Substitutions in a minibinder against a bacterial bS18 acetyltransferase

The target is a bacterial [ribosomal protein bS18]-alanine N-acetyltransferase.

Target sequence: MNEISIREMRPQDLYQVLYIEKRSFPTPWTRMMFLYELHSPISFAYVATEEKEIWGYIVYRLVAQEVHIMNLAVHPERRRCGIGTALLEFCFEQSLRRGAVLFLLEVRESNEAAINLYRKMGFTPSAIRRNYYRDRGEDAIVMKLLWGDRIYGG

Starting binder, 74 residues: SSPFAGVSEYDKSLLRVFLKGAAEYGSVDEILEFLRANPQLRKLREAFERFLEEEQPKSPREAYELYEEAMANN

In silico complex, binder last:
Amino acid sequence: MNEISIREMRPQDLYQVLYIEKRSFPTPWTRMMFLYELHSPISFAYVATEEKEIWGYIVYRLVAQEVHIMNLAVHPERRRCGIGTALLEFCFEQSLRRGAVLFLLEVRESNEAAINLYRKMGFTPSAIRRNYYRDRGEDAIVMKLLWGDRIYGG
Amino acid sequence: SSPFAGVSEYDKSLLRVFLKGAAEYGSVDEILEFLRANPQLRKLREAFERFLEEEQPKSPREAYELYEEAMANN
Repeated sequence: MNEISIREMRPQDLYQVLYIEKRSFPTPWTRMMFLYELHSPISFAYVATEEKEIWGYIVYRLVAQEVHIMNLAVHPERRRCGIGTALLEFCFEQSLRRGAVLFLLEVRESNEAAINLYRKMGFTPSAIRRNYYRDRGEDAIVMKLLWGDRIYGG
Repeated sequence: SSPFAGVSEYDKSLLRVFLKGAAEYGSVDEILEFLRANPQLRKLREAFERFLEEEQPKSPREAYELYEEAMANN
């Protein structure tokens, strides 16, 4: 049975999470950055799992009615299996129950795969932050999703 | 007397989490690097630096244990 479930991230997950993180980003988050978010009452972190294996994760903040997606990654061996979509849909479901109306994120201009996923999920570009990623001076694309634009009332 | 006088309960709880993590699979230096990168945590960083200077822990596990003892004693 090849089922993926989503549950809260725990500190003991970080060995597997950091493995994915280091293979997903040029400037990966540190263990301390994950622990900080795990401790924060405005932050939410989830892992996508199959048995004991972690295949992806999402970390986001909810303040007022805005969700800021801070980190989203999928294990290199399981990309293109719908895990990123599942994590985003879970984030939408949980956040809407808490009153969210707006979702936003930053993504490297060069990260075409992530940008394509976010567009497919209904995000659109709204701004550019120059030299946001200091390792190479790369710009970030700010992408936004206003939930009403995605779903029309019945 | 406590280096953590004036440090919020939230920040003291955060440092507990950081030290527990360091004791299991990290280092004290990683905590200091994080605190230095986050200016809003300056009071916590200064308190933790004084704690380390006063206690001189020999390992991250000892730092965690000494911290727990300090928090239990107020």

All structures and binding outcomes described here are computed predictions, and none comes from an experiment.

1. The L41V mutant is disfavored by the calculation relative to the starting design. Binder Leu41 lies in a loop and grazes target Tyr36, whereas the shorter, branched valine makes no lasting contact with the target. Binder Gln40 gains a hydrogen bond to the same tyrosine, but this apparently does not make up for the change. Leucine may help to cover the aromatic ring or to hold the loop in shape. The starting design remains the current lead.

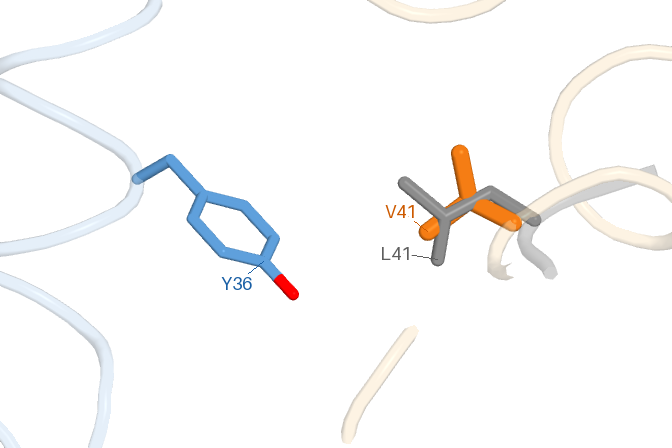
Binder substitution L41V beside target Tyr36, with the old side chain in gray, the new one in orange and target residues in blue, as in all the close-ups. Dashes in these pictures mark polar contacts in a single prediction; the text follows the consensus of the predictions, so the two can differ.

2. With F18M and R45A together, the modelled interaction gets weaker. Phe18, in the binder's first helix, rests against a hydrophobic patch formed by target Met32, Leu35 and Tyr36. Methionine keeps the contacts with Met32 and Tyr36 but loses Leu35. Binder position 45, in the third helix, does not engage the target as either arginine or alanine. The loss could arise at the patch or from an indirect effect of removing the arginine, and this mutant cannot separate the two. Neither substitution is kept.

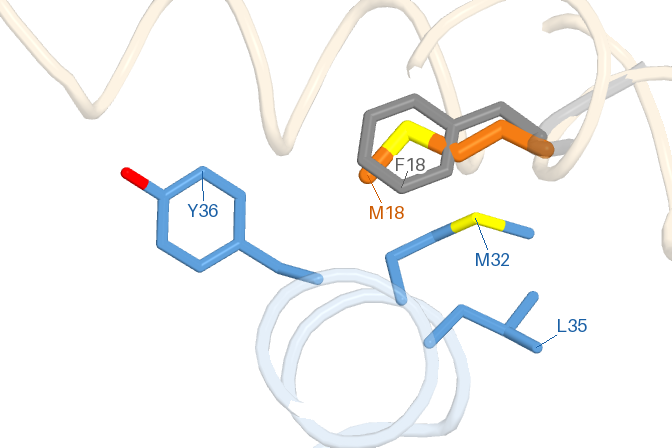
The binder's F18M substitution with target Met32, Leu35 and Tyr36.

3. The pair S27D and E68K is favored by the calculation. Binder position 27 is in the loop before the second helix and position 68 is in the fourth helix. Neither has a persistent target contact before or after substitution, so the contacts do not explain the gain. Aspartate can stabilize the start of a helix, and replacing glutamate with lysine alters the surface charge, but either explanation is conjecture. This mutant becomes the current lead.

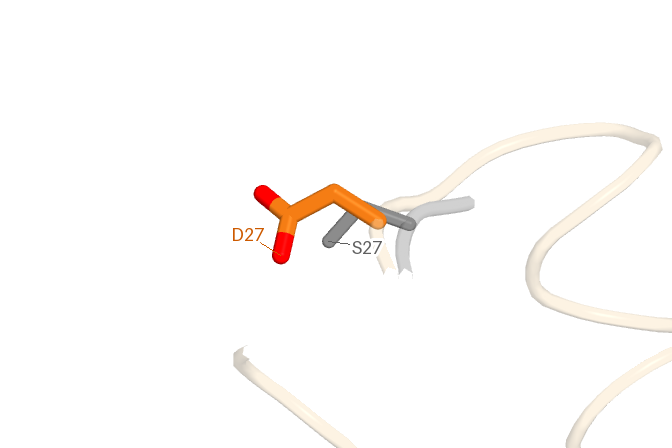
The binder's S27D substitution, with no target residue near enough to be drawn.

4. Combining S13A with F34L makes the modelled interaction much weaker. In the current lead, Ser13 of the first helix forms a hydrogen bond with target His39, while Phe34 of the second helix lies against target Met32, Met33 and Tyr36. The mutant cannot be placed reliably on the target, so its contacts are unknown. Alanine lacks the hydroxyl needed for the side-chain hydrogen bond, and leucine offers less surface than a phenyl ring. Either loss could matter, and the lead keeps both original residues.

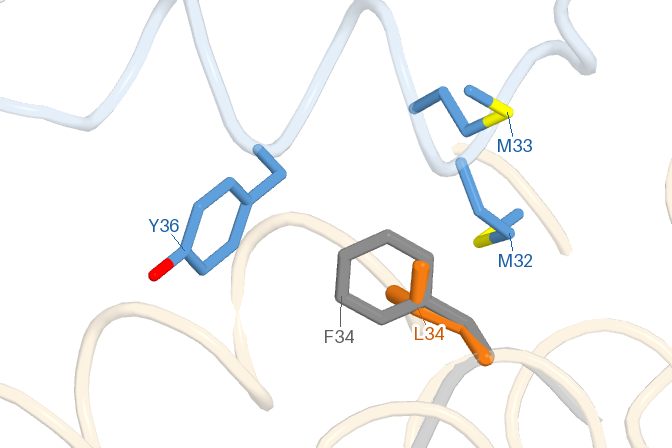
Binder F34L with target Met32, Met33 and Tyr36, with the mutant laid onto the earlier design's pose.

5. When F18M is made alone, the modelled interaction gets stronger. As before, binder Met18 touches target Met32 and Tyr36 and gives up the contact that phenylalanine makes with Leu35. A flexible, nonpolar side chain may fit this patch comfortably, although the contacts alone do not show why it is preferred. The result points to R45A as the likely liability in mutant 2, with the caution that the binder has since acquired Asp27 and Lys68. Met18 joins the current lead.

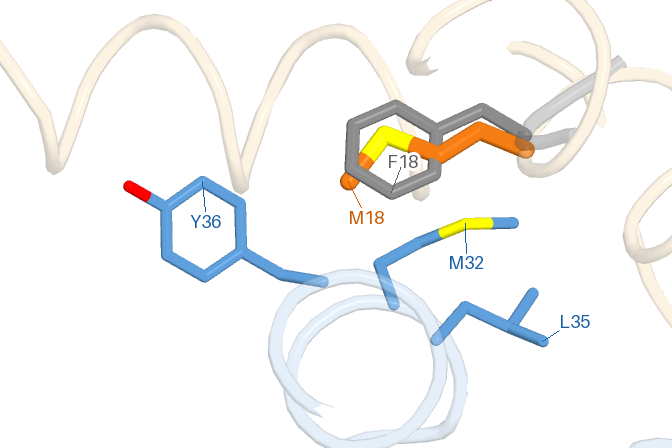
The binder's F18M substitution with target Met32, Leu35 and Tyr36.

6. D11N and G21S, both in the binder's first helix, are together favored by the calculation. Position 11 loses a negative charge and has no sustained contact with the target in either form. Position 21 only brushes target Arg31 and Leu35, whether it is glycine or serine. Serine generally suits a helix better than glycine, which might steady this part of the binder, but the unchanged contacts give no grounds for crediting either substitution. Both are carried into the current lead.

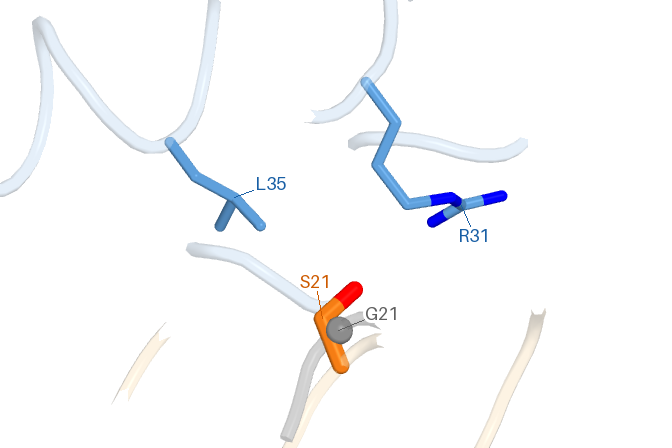
Binder G21S near target Arg31 and Leu35.

7. The mutant carrying I31T and L41D is strongly disfavored by the calculation. Binder Ile31, in the second helix, sits against target Met32, and the smaller, more polar threonine makes only a glancing contact there. Neighboring binder Glu30 also loses its contact with Met32. In the loop, Asp41 lacks the light touch that leucine has on target Tyr36. Poorer nonpolar coverage of the methionine and tyrosine is a plausible cause, although the share of each substitution is unknown. The current lead is unchanged.

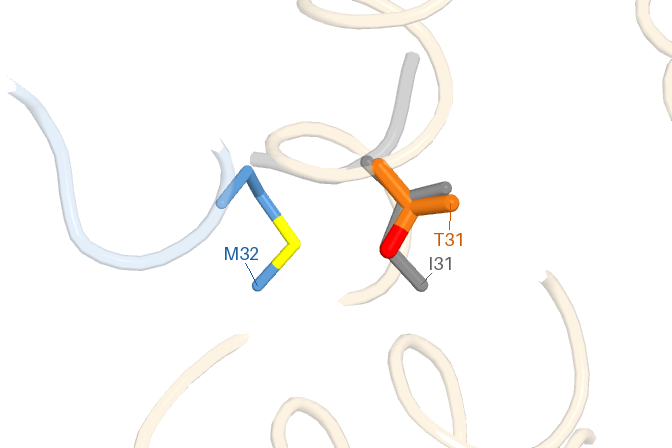
Binder I31T next to target Met32.

8. I31V with F34N leaves the modelled interaction far weaker. Both binder residues contact target Met32 in the current lead, and Phe34 also reaches target Met33 and Tyr36. No dependable bound arrangement emerges for the mutant. Valine trims a carbon from one side chain, and asparagine replaces the other's aromatic ring with a small polar amide. The second change is chemically more drastic, but the result speaks only to the pair, which is discarded.

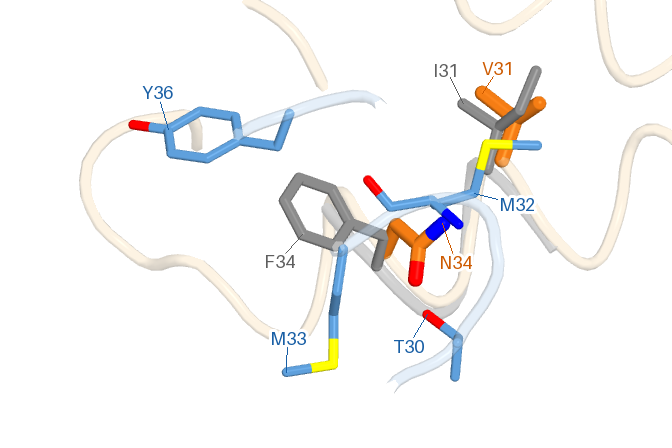
Binder F34N and I31V with target Thr30, Met32, Met33 and Tyr36, with the mutant superimposed on the earlier design's pose.

9. The single substitution M18N is heavily disfavored by the calculation. Binder Met18 contacts target Met32 and Tyr36, while the asparagine mutant has no well-defined position on the target. A short amide would cover less of this hydrophobic patch and would be costly to bury without hydrogen-bonding partners. Because both phenylalanine and methionine support a modelled complex, the position appears to need a sizable nonpolar side chain. Met18 stays.

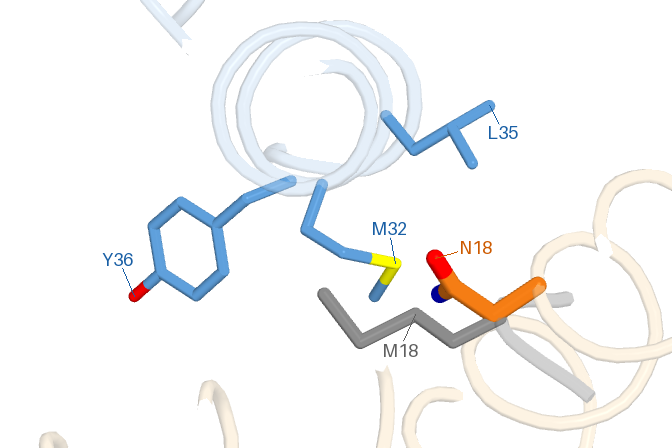
Binder M18N with target Met32, Leu35 and Tyr36.

10. With E30L and I31Y, the modelled interaction weakens sharply. In the current lead, these adjacent residues of the binder's second helix both lie against target Met32. The mutant's placement is too uncertain for new contacts to be assigned. Tyrosine may be too bulky for the space that isoleucine fills, and leucine removes a charge that may be useful at the edge of the interface. Adding hydrophobic bulk around Met32 is evidently not sufficient, and neither substitution is retained.

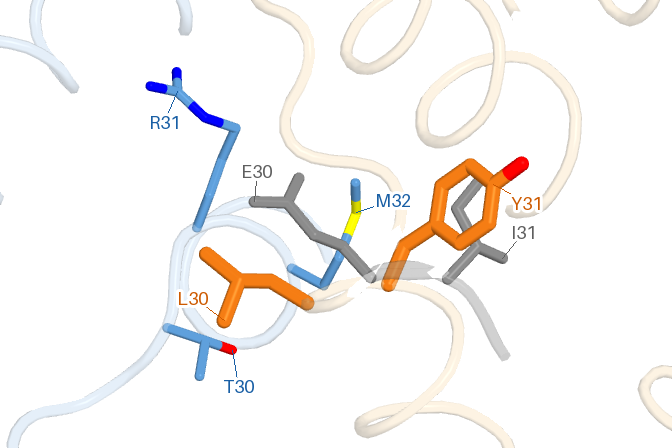
Binder E30L and I31Y with target Thr30, Arg31 and Met32, with the mutant overlaid on the earlier design's pose.

11. The calculation disfavors the combination of M18L and Y25F. Binder Leu18 keeps the contact with target Met32 and gains Leu35, but loses Tyr36. Farther along the first helix, Tyr25 only skims target Arg31 in the current lead, and phenylalanine settles against it more fully without improving the overall prediction. Since methionine and phenylalanine at position 18 both reach target Tyr36, losing that contact may be the cost, though removal of the Tyr25 hydroxyl could also contribute. The current lead stands.

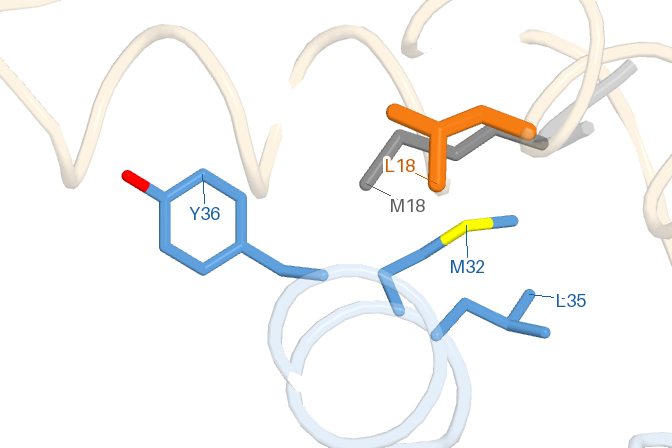
Binder M18L with target Met32, Leu35 and Tyr36.

12. F34K together with L41E gives a much weaker modelled interaction. The current lead uses Phe34 to cover target Met32, Met33 and Tyr36, with binder Leu41 at the fringe of that tyrosine. The charged replacements yield no credible docked structure. Lysine and glutamate both prefer to remain hydrated, so they are probably poor partners for this largely nonpolar surface. Their separate effects are unresolved, and both are dropped.

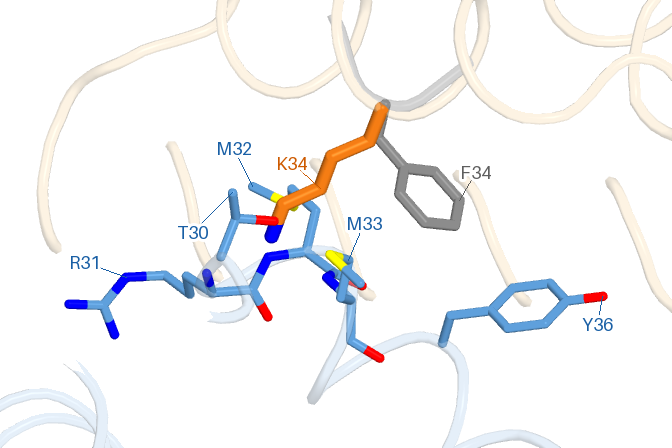
Binder F34K with target Thr30, Arg31, Met32, Met33 and Tyr36, with the mutant laid onto the earlier design's pose.

13. The F34H and L41R mutant is also strongly disfavored by the calculation. Its binding mode is undetermined, so the contacts of binder Phe34 with the target methionines and Tyr36 cannot be confirmed for histidine. Histidine retains an aromatic ring, but a smaller and more polar one, and arginine puts a positive charge where leucine lightly touches Tyr36. Taken with mutant 12, this suggests that the two positions together need nonpolar character, whichever charge is offered. The current lead keeps Phe34 and Leu41.

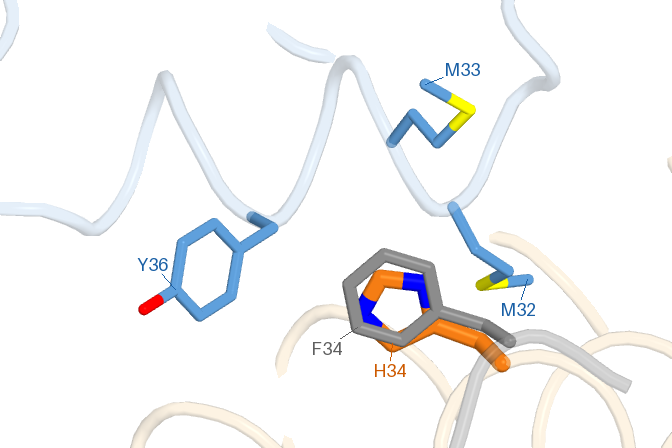
Binder F34H with target Met32, Met33 and Tyr36.

14. L14R alone makes the modelled interaction far weaker. Binder Leu14, in the first helix, nestles against target Tyr36 and His39 and takes part in a backbone hydrogen bond with His39. With arginine, no trustworthy complex is predicted. The backbone groups are still available, so the likelier problem is a long, charged side chain that cannot occupy the leucine's place against the two rings. Leu14 is retained.

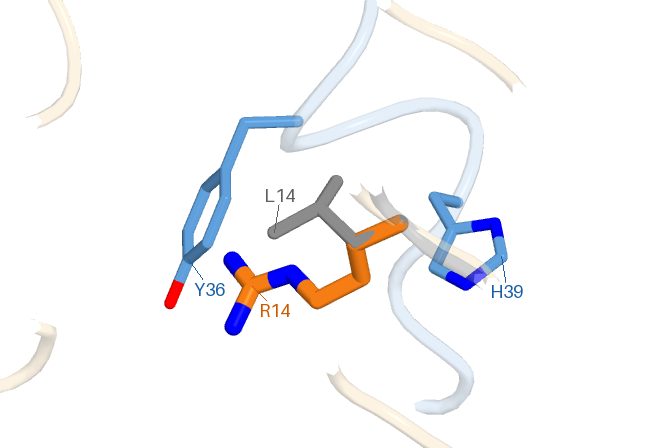
Binder L14R with target Tyr36 and His39, with the mutant superimposed on the earlier design's pose.

15. K20E leaves the modelled interaction essentially unchanged. Although binder position 20 belongs to the first helix, neither lysine nor glutamate there makes a stable contact with the target. Tolerance of a charge reversal is consistent with a side chain that faces solvent. The current lead keeps Lys20.

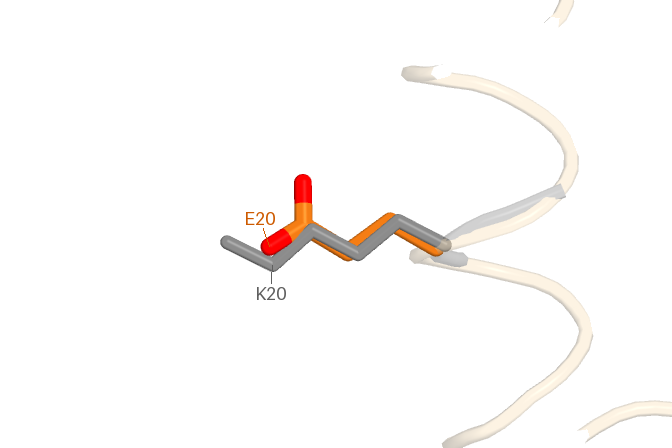
The binder's K20E substitution, with no target residue close enough to be drawn.

16. M18F with R61Q is neither favored nor disfavored by the calculation. Restoring binder Phe18 recovers the contact with target Leu35 alongside Met32 and Tyr36. Binder position 61, in the fourth helix, stays clear of the target as arginine or glutamine. The advantage of methionine in mutant 5 may depend on the surrounding sequence, or R61Q may offset its removal. The current lead is not replaced.

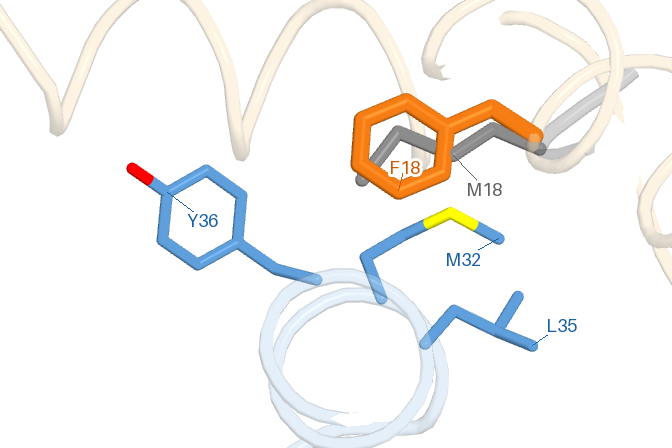
Binder M18F with target Met32, Leu35 and Tyr36.

The best design overall is mutant 6, which carries D11N, F18M, G21S, S27D and E68K. Its modelled interaction is much stronger than that of the starting design, and its interface is predicted with confidence.

Final sequence: SSPFAGVSEYNKSLLRVMLKSAAEYGDVDEILEFLRANPQLRKLREAFERFLEEEQPKSPREAYELYKEAMANN

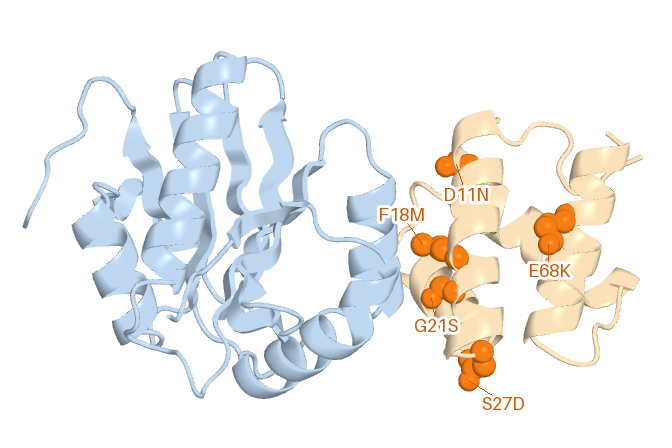
The whole final complex, with the target in pale blue, the binder in pale orange and the side chains that differ from the start as orange spheres.

The predictions favor a binder that covers target Met32, Met33 and Tyr36 with well-fitted nonpolar side chains and forms hydrogen bonds with target His39. In the binder's first helix, Tyr10 lies against target His39 and Pro41, Ser13 supplies a hydrogen bond to His39, and Leu14 contacts both Tyr36 and His39. Binder position 18 is best served by methionine or phenylalanine, each of which spans target Met32 and Tyr36. In the second helix, binder Glu30, Ile31 and Phe34 gather around target Met32, with the phenyl ring extending to Met33 and Tyr36.

Single substitutions give the clearest guidance on what to avoid: arginine at binder position 14, asparagine at 18 and, less severely, valine in place of Leu41. Paired substitutions also argue for keeping binder Ser13, Glu30, Ile31 and Phe34, and especially against making positions 31, 34 and 41 polar or charged, although they do not isolate each residue's role. Positions with little or no target contact offer room for predicted gains, but the calculations favor making those changes while the hydrophobic contacts and the His39 hydrogen bonds stay intact.